A binder to this site on the archaeal 30S ribosomal protein S8 had to suit two kinds of chemistry at once: a helical face where leucines lie among charged lysines, and an adjoining strand and loop that present polar backbone groups. All structures and effects described here were predicted by computation, and none was tested in the laboratory.

Target sequence: MKNIVKMSQDIVADALNQIMNAKKAGKDSVKLKRHSKFLLSLLALGKLKGYISDYSLKEKNLKIKFSNLNFCKAVKPRYVVKILNMDKYVKRYLPARDIGALIITTNQGLMTHQTALDKNLGGSLIAYFY

Starting minibinder, 73 residues: SPKTLAQLVREHPDLYGNLFGEEAQRIYRQVKRELPNGTIEERTARMRELMPGDPEQVEVMVEMLIIEKAENQ

Predicted structure:
């Protein structure tokens, strides 16, 4: 039996996996039954950066549309990284320094790696898009 | 039953870590006080005025406004 708390921790990973599965199947959208405020905030950043075209919540179903997306995945485990090591992880997960978005929680909130570098903040790695 | 952002952060800090920092939280509350009947568009414009160099935090705050509106219906 799955632990409900563990499933809540996996909501982001499951959502991003389902996006990739739908993309591989030639679809431009996916519909999910599970969602969270954290996932919706992540999608808001994905939309700001151009990887998610739209998302909406209707009757407990989250519909996500994507465009200009080649790949997305949750970072597991959610490594806590210092600012001095940020470039190492950007190179690990993204195809180039200025391509894609690595999403990080910091003491100043959820943001992309570019914003974290500009603010000189380390944090916990969450997910990436490119 | 619906949970607040603060409850989610307390219960699942590794999933729901800091969505916005203390300054963004203060601005979120300020905009809601200034525009208690404001549309999401009106509140977003005010948030951008107060945080001109931080569009990512504005988008996270806007998402929280959208969620709150949906939860109050």
């Amino acid at each position: 039996m799955k632990n409900i708390v563990k499933m809540s921790q996996d909501i982001v990973a499951d959502a991003l996996n389902q996006i990739m599965n739908a993309k591989k199947a030639g679809k431009d959208s996916v519909k999910l039954k599970r969602h969270s405020k954290f996932l919706l905030s992540l999608l808001a950043l994905g939309k700001l950066k151009g990887y998610i075209s739209d998302y909406s919540l209707k009757e407990k179903n989250l519909k996500i549309k994507f465009s200009n997306l080649n790949f997305c995945k949750a970072v597991k485990p959610r490594y806590v990284v210092k600012i001095l090591n940020m470039d190492k992880y950007v190179k690990r997960y993204l195809p180039a320094r200025d391509i894609g978005a690595l999403i990080i929680t910091t003491n100043q909130g959820l943001m992309t790696h570019q914003t974290a570098l500009d603010k000189n903040l380390g944090g916990s790695l969450i997910a990436y898009f490119y | 039953s619906p949970k607040t952002l603060a409850q989610l952060v307390r219960e699942h800090p590794d999933l729901y870590g800091n969505l916005f920092g203390e300054e963004a939280q203060r601005i979120y509350r300020q905009v809601k006080r200034e525009l208690p009947n404001g549309t999401i568009e009106e509140r977003t414009a005010r948030m951008r005025e107060l945080m001109p160099g931080d569009p990512e935090q504005v988008e996270v705050m806007v998402e929280m406004l959208i969620i709150e509106k949906a939860e109050n219906q």

In the starting design, binder helix 4 lay against the target helix bearing K37, L40, L45 and L48, while a binder loop formed backbone hydrogen bonds with target Q108 and L110. Each variant was built from and compared with the best design so far, termed the template. All substitutions were in the binder.

The variant combining R10E, E22P and E59I was predicted to be highly beneficial and became the template. In helix 4, I59 packed against target A44, whereas the glutamate had rested on L48. P22 in helix 2 grazed target N107 and Q108, and position 10 in helix 1 had no lasting contact before or after. Binder L15 and E63 also gained packing against target I4 and A44, respectively. The gain could not be assigned to any one substitution.

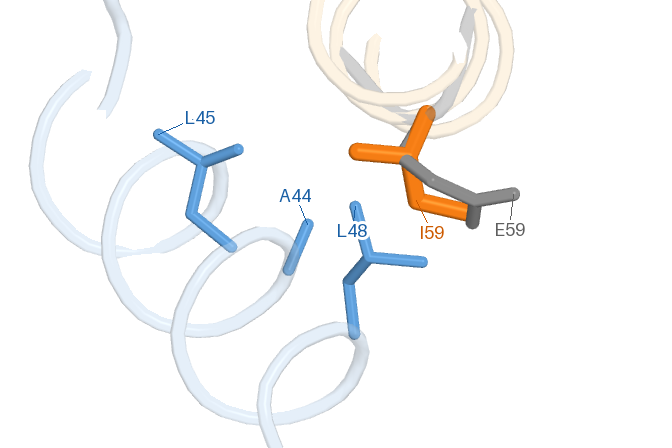
E59I beside target A44, L45 and L48, with the old side chain in gray, the new one in orange and target residues in blue. Only one of the repeated predictions is pictured each time, with dashes for its possible hydrogen bonds; the discussion ignores those that don't recur across predictions.

Computationally, the binder carrying L15R, F20R and E71Y bound far less favorably than the template, and it could not be placed reliably on the target. Loop residues L15 and F20 had lain against target I4 and S8 and near Q108 and G109, respectively, while E71 in helix 4 had formed a salt bridge with target K37. Adding two positive charges and removing a negative one may have suited this lysine-bearing surface poorly.

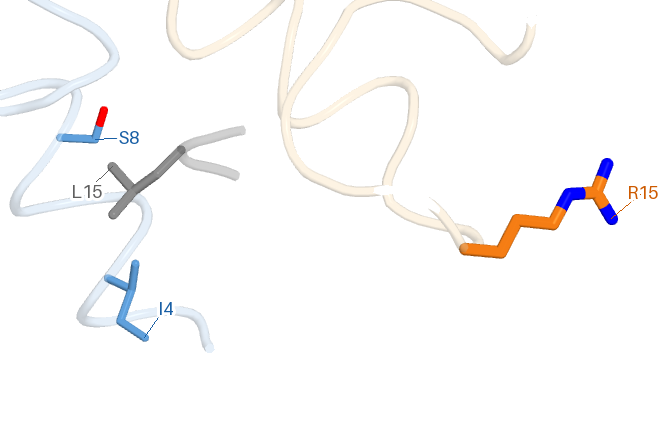
L15R near target I4 and S8, with the variant superimposed on the template's pose.

According to the structural model, D14E left binding essentially unaffected, and the template was kept. The longer loop side chain retained its charge and moved from target V5 to S124. Binder Y16 took up the contact with V5, while binder L15 lost target I4, suggesting a roughly even exchange.

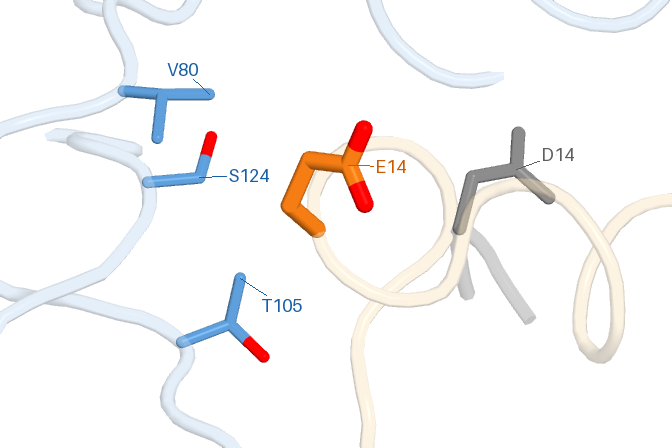
D14E with target V80, T105 and S124, the template being superimposed on the variant's pose.

With L15M, E56N and E63I, predicted binding moved sharply downward, and no dependable complex emerged. In helix 4, E56 had formed a salt bridge with target K49 and hydrogen bonds with T112 and T115, besides packing against L45 and L48. A shorter, neutral asparagine would probably not sustain that network. However, the contacts of L15 with target I4 and S8, and of E63 with target L40, A44 and Y55, were also at stake.

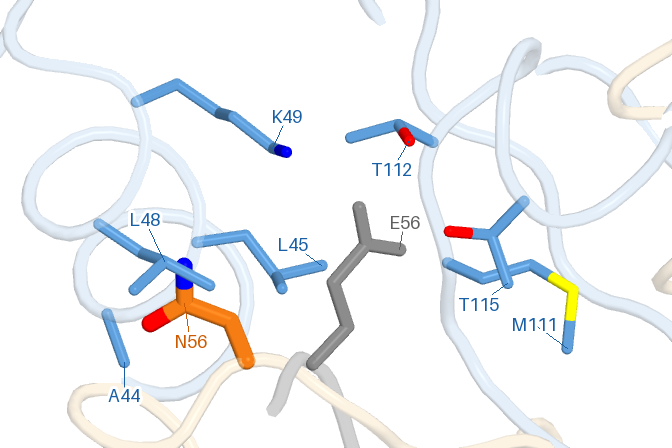
E56N among target L45, K49, T112 and T115, with the variant superimposed on the template's pose.

Predicted affinity after Y16F, N18I and E63G was reduced. In the binder loop, F16 lost the tyrosine's contact with target K37, and I18 kept only glancing contacts where N18 had packed against T105 and made a backbone hydrogen bond with L110. G63 surrendered most of the glutamate's contacts. The binder shifted, bringing its A70 against target L57, evidently without making up the losses.

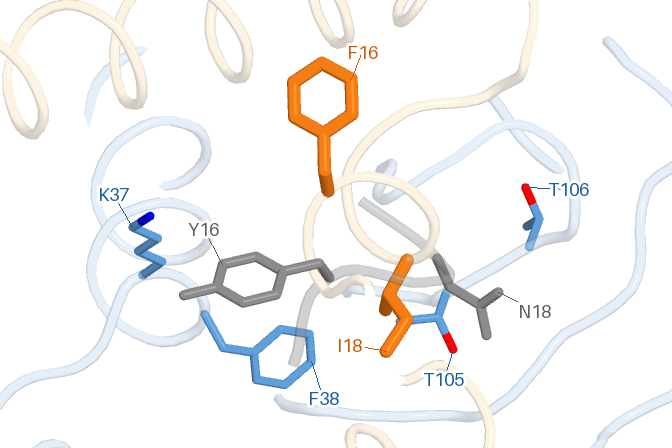
N18I and Y16F near target K37, F38, T105 and T106.

The H12I and E56T pair was predicted to be strongly detrimental, leaving the binder's placement uncertain. Loop residue H12 had only brushed target I4, so the loss of E56 was the likelier cause, although it was not isolated. Threonine can form hydrogen bonds but lacks the reach and charge with which glutamate engaged target K49, T112 and T115 together.

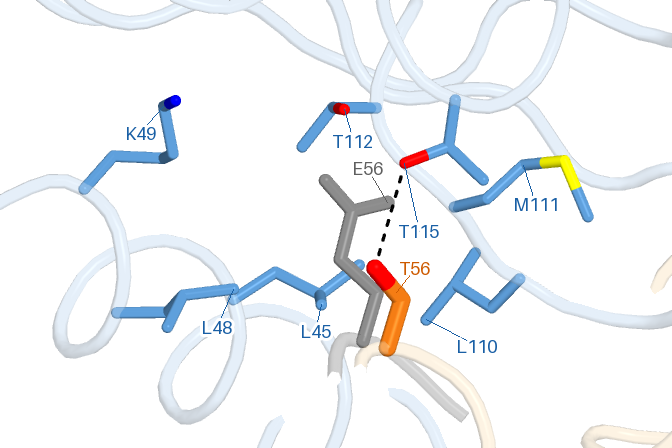
E56T with target L45, L48, K49, T112 and T115.

The binder carrying E63G alone was computed to bind less favorably than the template. Packing against target L40 and A44 and the hydrogen bond to Y55 disappeared, leaving a faint contact with Y55, although binder I59 gained target L48. Glycine offers no side chain for packing and tends to destabilize helices, and either property could have contributed.

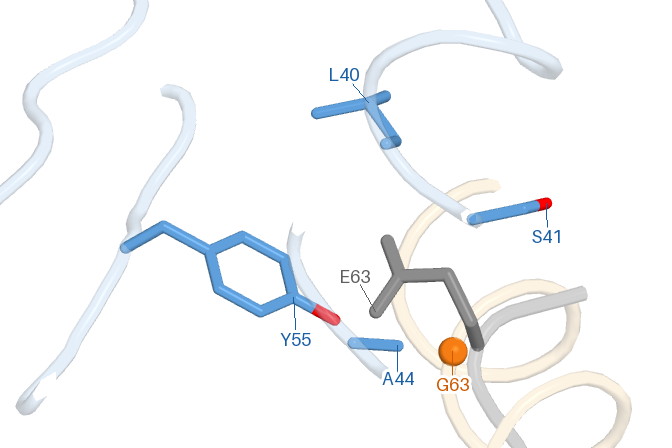
E63G opposite target L40, S41, A44 and Y55.

In the structural model, E63A increased binding, and this variant became the template. Alanine also gave up the hydrogen bond to target Y55 but still packed against L40. The binder shifted so that its I59 gained target L45 and L48 and its V60 gained S41, while its L15 lost I4. Set beside the glycine result, this suggested that a methyl group let helix 4 settle better while preserving helical character and some packing.

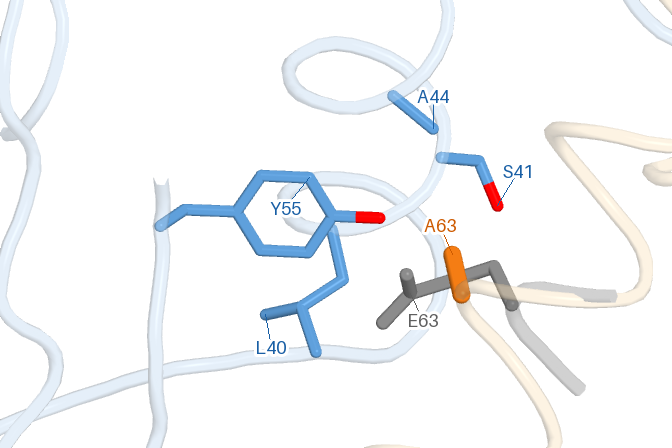
E63A opposite target L40, S41, A44 and Y55.

A63Y with I66E sent predicted binding steeply downward, with no credible docking arrangement. Tyrosine may have crowded the space where A63 met target L40. About a turn along helix 4, glutamate put a charge where I66 had packed against target Y55, and the two effects could not be separated.

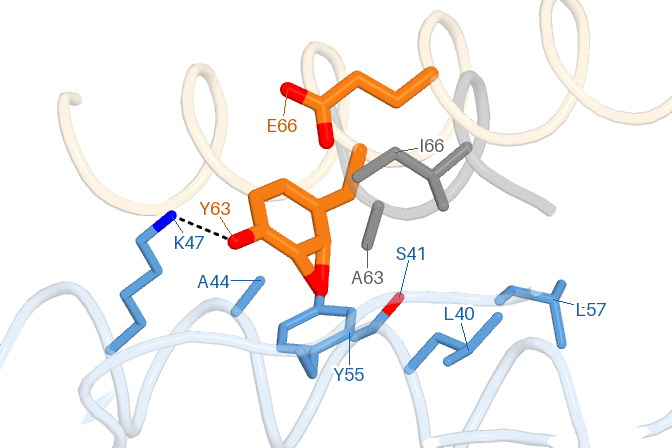
A63Y and I66E near target L40, A44, Y55 and L57.

Expected affinity after L8W, D54K and A63Y was greatly reduced, and the complex was again poorly defined. L8 in helix 1 had made no persistent contact, but loop residue D54 had formed a salt bridge with target K119, which a lysine would tend to repel. The recurrence of A63Y was consistent with crowding at target L40, without proving it.

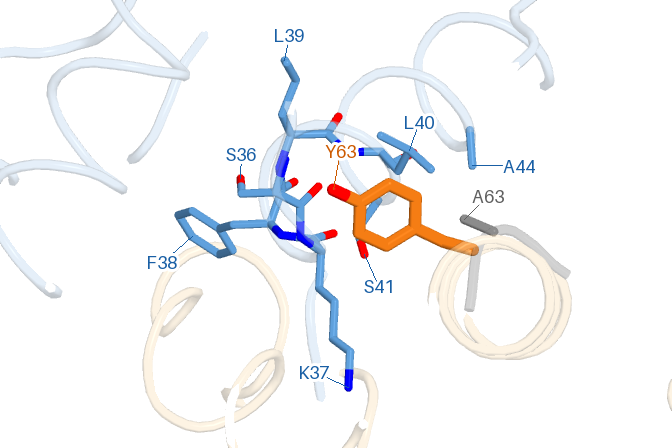
A63Y beside target K37, L40, S41 and A44, with the variant superimposed on the template's pose.

The single substitution E56R was predicted to be severely detrimental, and no reliable bound position was found. It placed a larger, positive side chain where glutamate had paired with target K49 and hydrogen-bonded to T112 and T115. Charge repulsion and the loss of hydrogen-bond acceptors were plausible reasons, and here the effect belonged to position 56 alone.

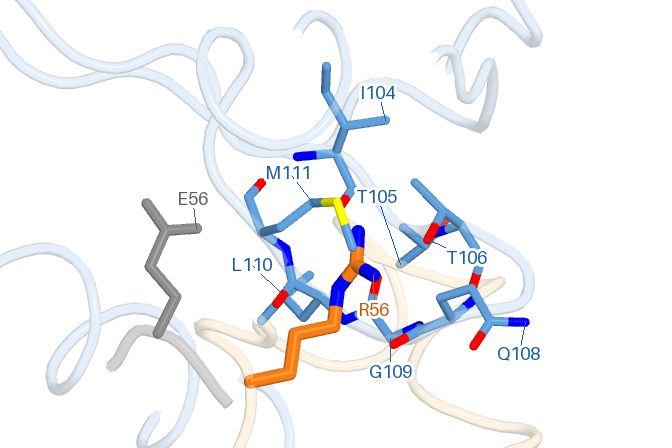
E56R with target T105, Q108, L110 and M111, the variant being superimposed on the template's pose.

Computationally, the binder with F20H and V60L bound much less favorably than the template. H20, like the phenylalanine, only skimmed target Q108 and G109. In helix 4, L60 kept the valine's contacts with target S41 and L45 and added L110, but the binder shifted and its A63 lost target L40. The larger leucine may have displaced the helix despite its added contact.

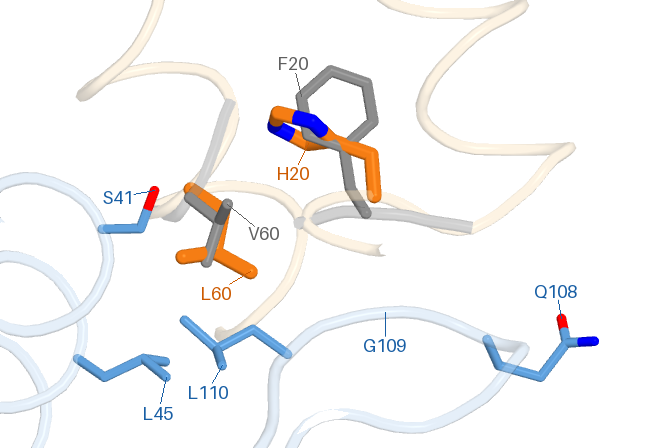
V60L and F20H with target S41, L45, Q108, G109 and L110.

According to the model, L8W, G21T and M64H together decreased binding. W8 reached target V80, and H64 in helix 4 packed against target K37 as methionine had. T21 packed against target Q108 but lost the glycine's backbone hydrogen bond to it, perhaps because a branched residue could not adopt the same loop conformation.

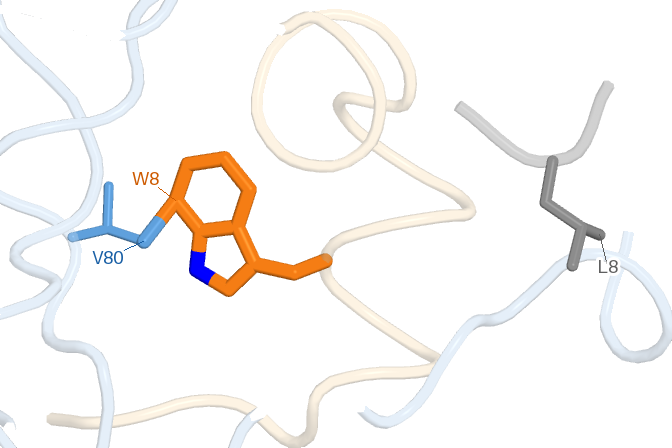
L8W beside target V80, with the template superimposed on the variant's pose.

For E56D with I67V, the direction of predicted binding was downward. Aspartate kept the hydrogen bonds to target T112 and T115 but lost the K49 salt bridge and the packing against L48, which binder P55 took up. Further along helix 4, V67 retained target K37 and L40 but lost H35 and L57. Each side chain was one carbon smaller, and reduced reach seemed the likely cost.

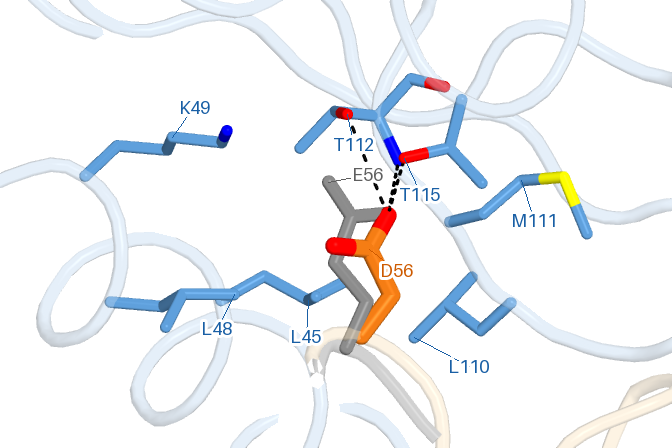
E56D among target L45, L48, K49, T112 and T115.

Predicted affinity after F20M and I59E was improved, and this variant became the template. M20 touched target G109 only lightly, as phenylalanine had, but its neighbor L19 gained packing against target S41 and L110, and binder P22 against Q108. The restored E59 kept target A44 and L48 while losing L45. Better seating of the loop may have explained the gain, although neither substitution was tested alone.

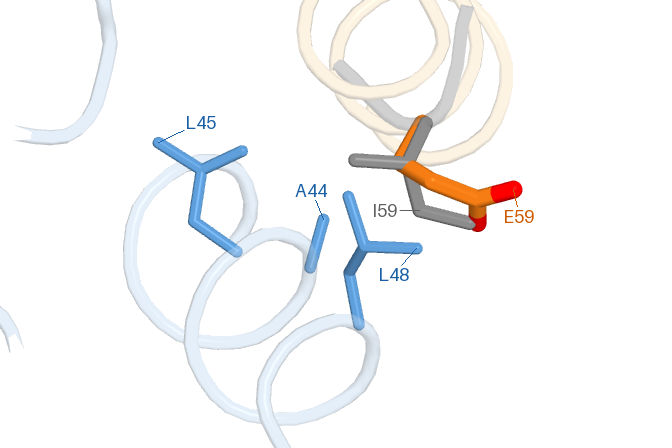
I59E beside target A44, L45 and L48.

The combination of E10D, L15E and D54S was predicted to be inconsequential and was not carried forward. D10 formed a new salt bridge with target K76, while S54 gave up the one with K119. E15 lost the leucine's packing against target V5, and binder E56 gained target M111. These changes may have offset one another.

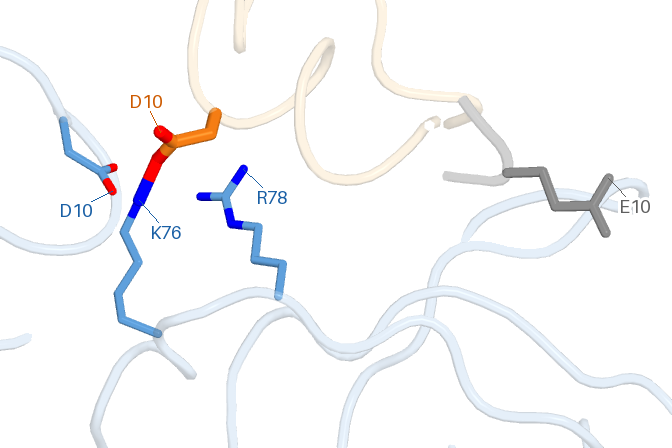
E10D near target D10, K76 and R78, with the template superimposed on the variant's pose.

The best design overall carried R10E, F20M, E22P and E63A, with position 59 back at its starting glutamate. It was predicted to bind far better than the starting design, and its interface was modelled with confidence.

Final sequence: SPKTLAQLVEEHPDLYGNLMGPEAQRIYRQVKRELPNGTIEERTARMRELMPGDPEQVEVMVAMLIIEKAENQ

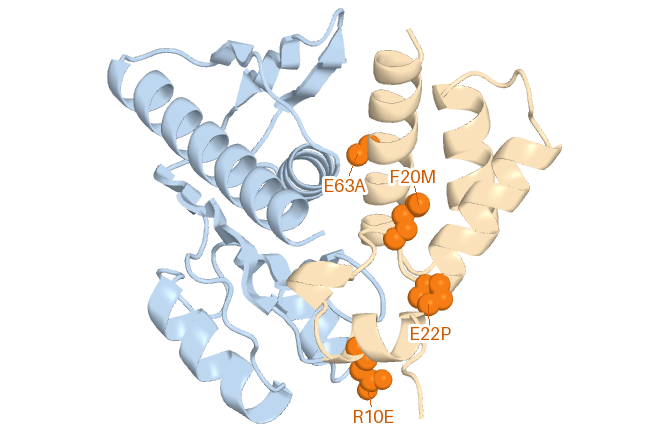
The final complex, with the target in pale blue, the binder in pale orange and side chains that differ from the start as orange spheres.

Taken together, the predictions favored an interface carried by binder helix 4 and the loop around positions 19 to 21. Position 56 called for glutamate, with the length and charge to reach target K49, T112 and T115. Valine at 60 and alanine at 63 suited the close approach to target L40, S41 and L45, while nonpolar M64, I66, I67 and A70 covered target K37, L40, Y55 and L57. In the loop, L19 and G21 supplied backbone hydrogen bonds to target L110 and Q108. Position 59 accommodated glutamate or isoleucine. The predictions most clearly disfavored arginine at 56 and glycine at 63. On the weaker evidence of combined substitutions, they also argued against shorter side chains at 56 and 67, added bulk at 21, 60 and 63, and charge at 66.